User: The target is bacterial excinuclease ABC subunit C.

Target sequence: MYYVYVLRSKKDGKLYTGFTENPEKRLKKHNTGEVLSTKGRGPFEIVYFEGCKNKTDALHREIYLKTSWGKRYVKNRIKNYMKIQNKLATVG

Starting nanobody: QVQLVESGGGLVQPGGRLRLSCAASGFISSILYVQWYRQSPGTERELVAAIILYRNMTDYGDSVKGRFTISRDNAKTTVYLEMNSLKPEDTATYYCSASTRDDDYWGRGTQVTVSS

Advisor: All structures and binding effects here are computed predictions, not measurements.

User: Numbering each chain sequentially, what does D103N in the binder's CDR3 do?

Advisor: Predicted binding is weaker, so the start remains the parent. D103 rests against target V35 and L36, hydrogen bonding to the L36 and S37 backbone and the S37 side chain. Asparagine keeps only the L36 packing and S37 backbone bond, and binder D104 loses its bond to target Y16. This target loop seems to prefer a carboxylate's paired acceptors to an amide.

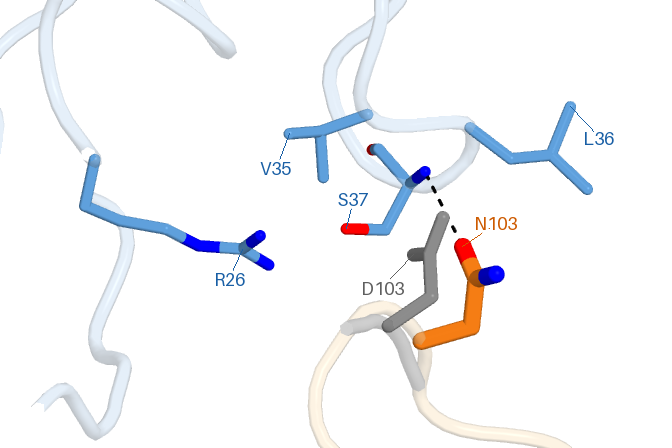
D103N beside target V35, L36 and S37, with the old side chain gray, the new orange and the target blue. The close-ups each come from a single predicted structure, whose polar contacts are dashed; only those that persist from model to model count as bonds in the text.

User: What about Y33P+S99L+D104S, across CDR1 and CDR3?

Advisor: Predicted affinity falls sharply, and the parent stays. The edits remove Y33's packing against target L59, E62 and I63, along with each old side chain's bond to target K66. The mutant cannot be placed reliably, so its contacts are unknown, and no single edit takes the blame.

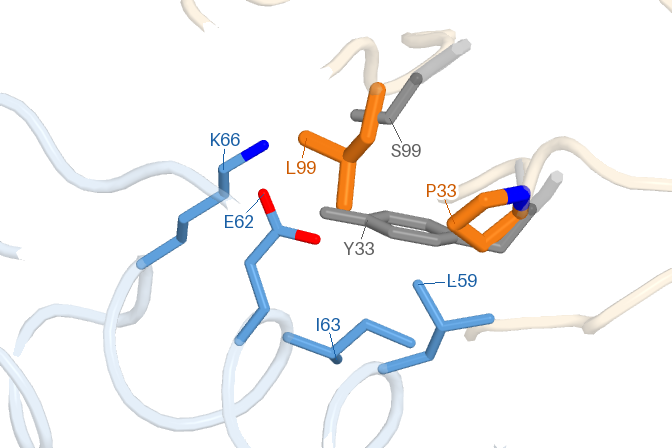
Y33P and S99L laid onto the parent's pose, near target L59, E62, I63 and K66.

User: And S99R alone, in CDR3?

Advisor: It is predicted to improve binding and becomes the parent. Serine's hydrogen bond to target K66 gives way to a salt bridge with target E62 and a bond to the F19 backbone. These probably outweigh the nearby positive charges of target R26 and K66, and binder Y54's lost packing on target K55.

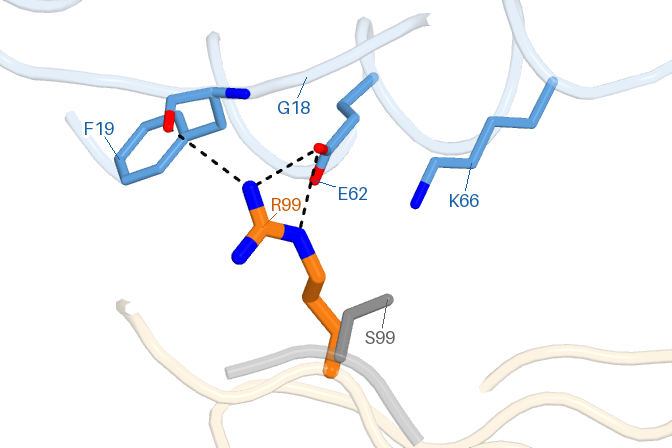
S99R among target G18, F19, E62 and K66.

User: How does D59Y+R101E+D104E fare, in CDR2 and CDR3?

Advisor: The modelled interaction gets stronger, and all three edits carry forward. Y59 trades a hydrogen bond to target H60 for packing on I63 and T67. Where R101 only grazes the target, E101 pairs with target K55, despite nearby E21. E104 keeps the salt bridge to target K66 and bonds to Y16. Their separate contributions are unresolved.

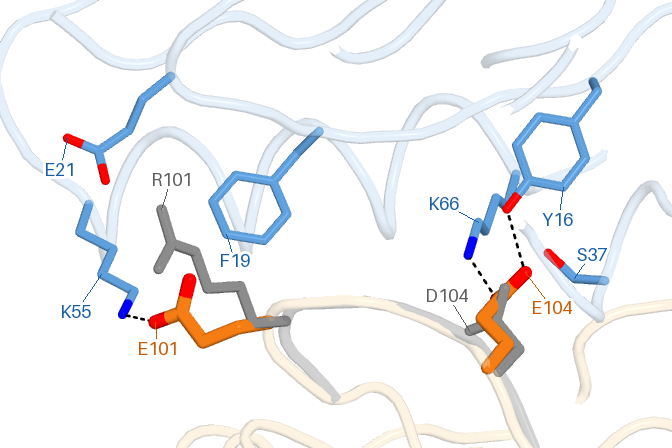
D104E and R101E with target Y16, E21, K55 and K66.

User: What happens with D103H in CDR3?

Advisor: It is predicted to be harmful and is dropped. Histidine still touches target L36 but loses V35 and aspartate's hydrogen bonds to the loop. A new salt bridge between binder D102 and target R26 apparently cannot compensate.

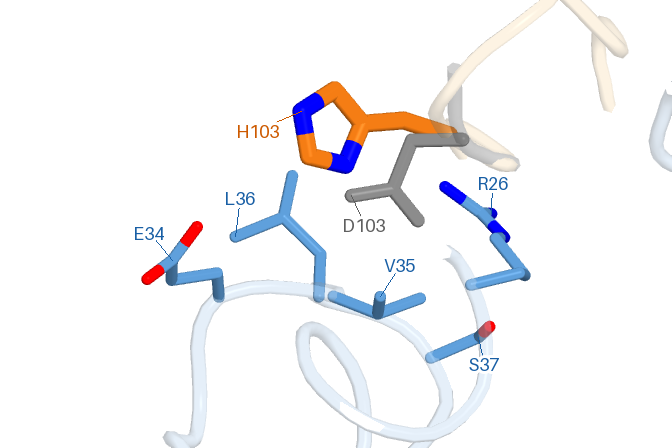
D103H near target R26, V35, L36 and S37.

User: And D103L?

Advisor: Predicted binding is much weaker, so D103 stays. Leucine makes no lasting target contact, although binder D102 again pairs with target R26. A hydrophobic side chain might seem suited to target V35 and L36, but hydrogen bonding appears to be what holds this position.

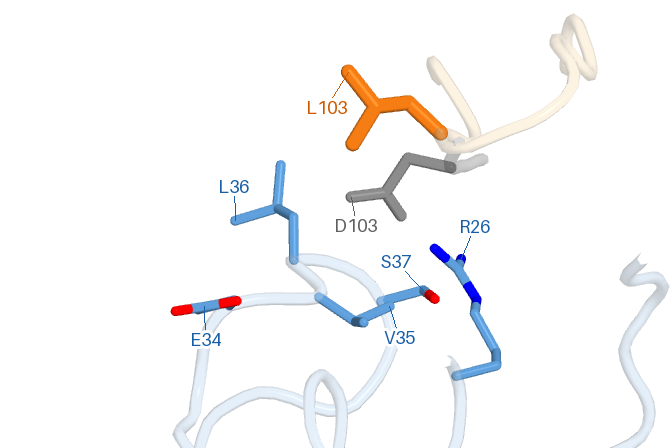
D103L near target R26, V35, L36 and S37.

User: What of L32F+R55W+E104T, one edit in each CDR?

Advisor: The combination is predicted to impair binding severely and is discarded. F32 keeps leucine's contacts with target F19, K55 and L59, and W55 engages target T56 more than arginine does. However, T104 loses the bonds to target Y16 and K66, while binder I52 and Y54 leave target L59. The larger rings may shift the fit, though no edit is isolated.

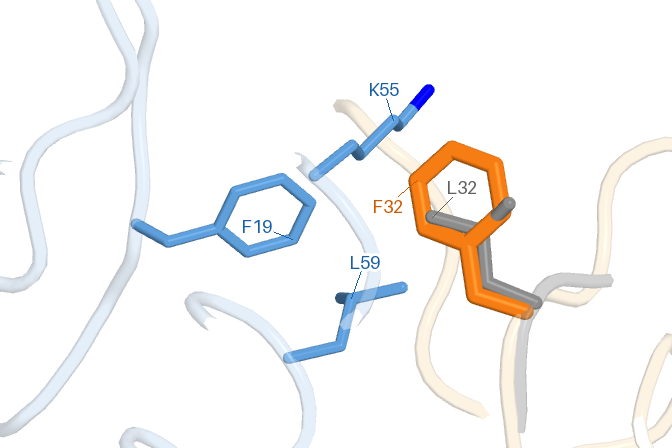
L32F against target F19, K55 and L59.

User: What does I28T in CDR1 do?

Advisor: It is predicted to be harmless, with no gain to carry forward. Neither side chain holds a contact with the target, which probably explains the indifference.

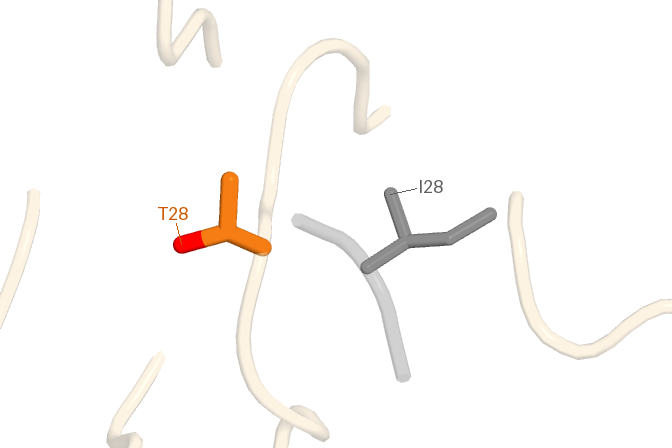
I28T with the parent laid onto the mutant's pose and no target residue close enough to draw.

User: How about I52L+D102N+D103Y, in CDR2 and CDR3?

Advisor: The modelled interaction gets far weaker, so the parent stands. There, I52 packs against target L59, H60 and I63, D102's backbone bonds to target R26, and D103 grips the target loop. The mutant has no trustworthy pose. Losing D103 is a plausible cause given the single edits there, but the others may contribute.

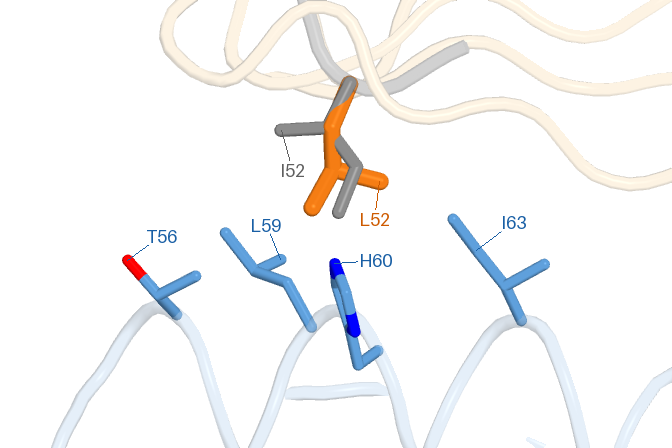
I52L with target T56, L59, H60 and I63.

User: And Y105F in CDR3?

Advisor: Predicted affinity is about the same, and Y105 stays. Either ring lies against target L36, suggesting that the hydroxyl adds little.

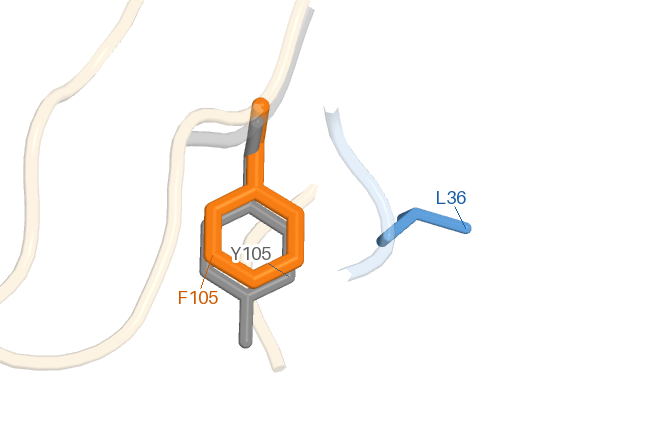
Y105F beside target L36.

User: What comes of Y54L+Y59L+D102G, in CDR2 and CDR3?

Advisor: Predicted binding hardly changes, leaving the parent in place. L54 gives up tyrosine's bond to target T56 and packing on target L59. Binder L59 covers target H60, I63 and Y64 instead of I63 and T67, so gains may offset losses. G102 still bonds to target R26, since that contact uses the binder's backbone.

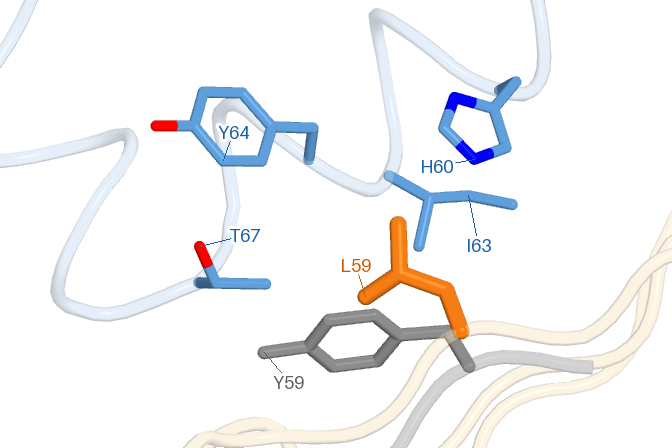
Y59L among target H60, I63, Y64 and T67.

User: What about E104I+Y105W in CDR3?

Advisor: The pair is predicted to be harmless but is not adopted. Tryptophan keeps the contact with target L36, while isoleucine loses the bonds to target Y16 and K66. The contacts do not explain why that costs so little.

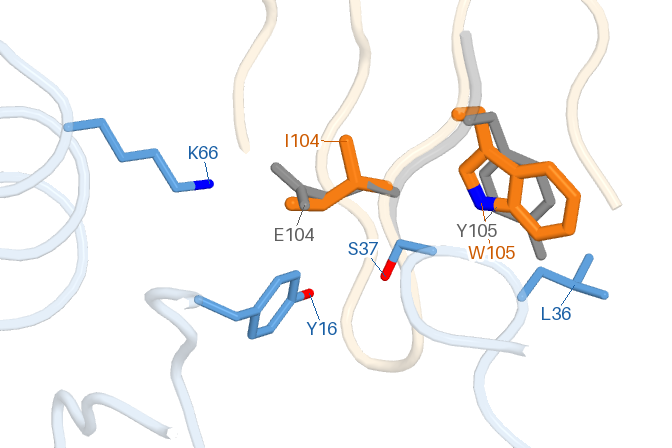
E104I and Y105W with target Y16, L36, S37 and K66.

User: And Y54R+E104Y, in CDR2 and CDR3?

Advisor: The modelled interaction stays about level, and the parent is retained. R54 lets go of target T56 and L59. Y104 replaces the salt bridge with packing on target Y16 and K66 and hydrogen bonds to E62, K66 and the T17 backbone. The effects may cancel, or both may be small.

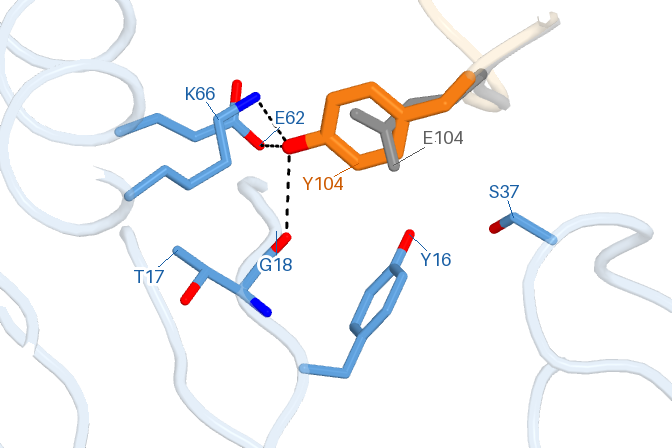
E104Y among target Y16, T17, E62 and K66.

User: How does R99Y+Y105K in CDR3 turn out?

Advisor: Predicted affinity falls steeply, and neither edit is kept. Tyrosine cannot reproduce R99's salt bridge to target E62, and lysine removes the ring lying on target L36. Either could matter, but the mutant's placement is too uncertain to show new contacts.

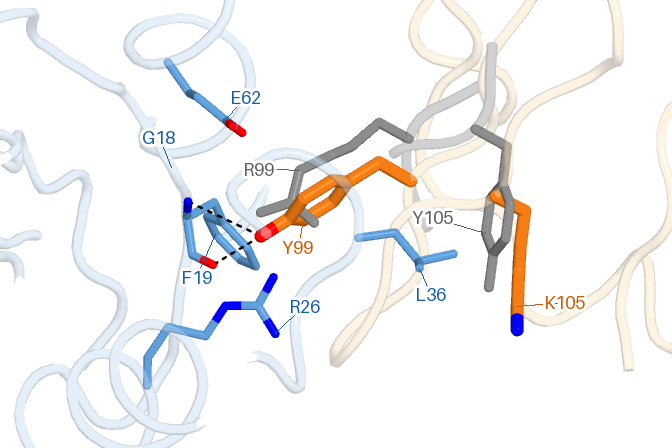
R99Y and Y105K with target F19, R26, L36 and E62.

User: What does R55G+Y59D+E101D do, in CDR2 and CDR3?

Advisor: It is predicted to impair binding, so the parent holds. D101 preserves the salt bridge to target K55, but D59 loses tyrosine's packing on target I63 and T67, and G55 loses a glancing contact with target T56. Binder Y54 also disengages. This points toward the CDR2 edits without isolating them.

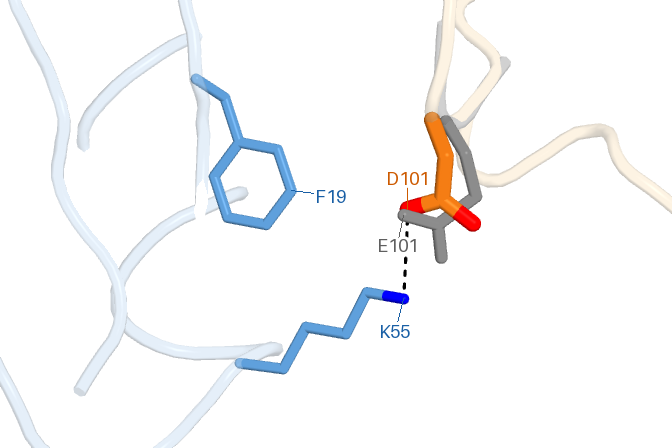
E101D near target F19 and K55.

User: And N56G+M57P in CDR2?

Advisor: Predicted affinity rises, making this mutant the parent. Neither new residue holds a target contact, and of the old pair only M57 brushes target T56 and H60. Binder R55 gains packing on target T56, while Y59 loses target I63. The contacts do not explain the gain; glycine and proline may favor a suitable turn.

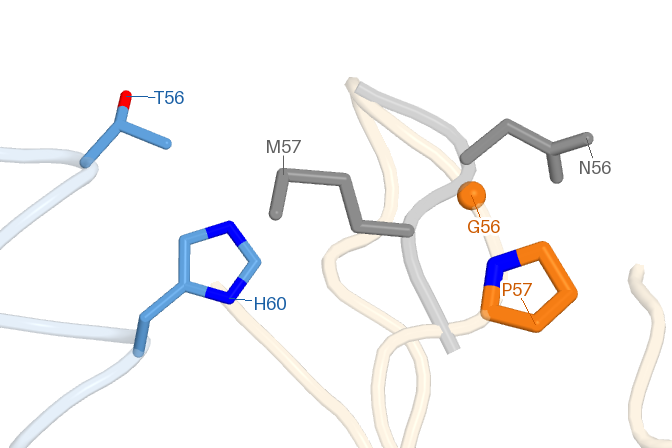
M57P and N56G near target T56 and H60.

User: Which design is best overall?

Advisor: It carries N56G+M57P+D59Y+S99R+R101E+D104E, with a confidently modelled interface and far stronger predicted binding than the start.

Final sequence: QVQLVESGGGLVQPGGRLRLSCAASGFISSILYVQWYRQSPGTERELVAAIILYRGPTYYGDSVKGRFTISRDNAKTTVYLEMNSLKPEDTATYYCSARTEDDEYWGRGTQVTVSS

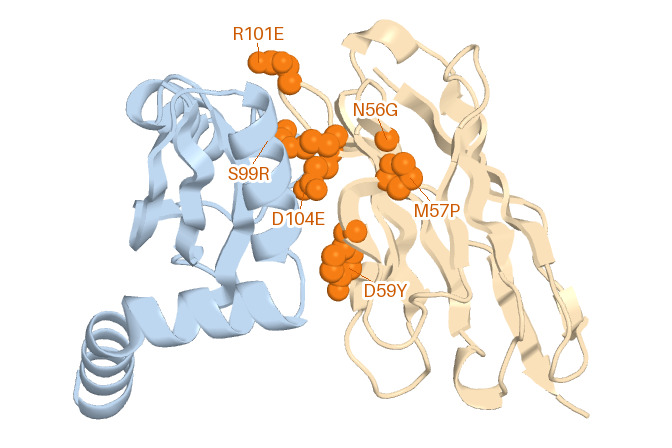
The final complex, with the target pale blue, the binder pale orange and changed side chains as orange spheres.

User: What does this target want from a binder?

Advisor: The predictions most clearly favor aspartate at binder position 103, bonding to the target's L36 and S37, and arginine at 99, reaching target E62. Binder L32, Y33 and I52 supply hydrophobic packing along the target helix bearing L59 and I63, though none is edited alone.

Combined edits suggest tyrosine or leucine at binder 59, an acid at 101 facing target K55, and glycine and proline at 56 and 57. An aromatic ring at binder 105 suits target L36. Binder positions 28, 54, 102 and 104 tolerate some variation.

Avoid replacing D103, and be wary of combinations that remove Y33 or R99, return aspartate to 59, or enlarge 32 and 55 while shortening 104.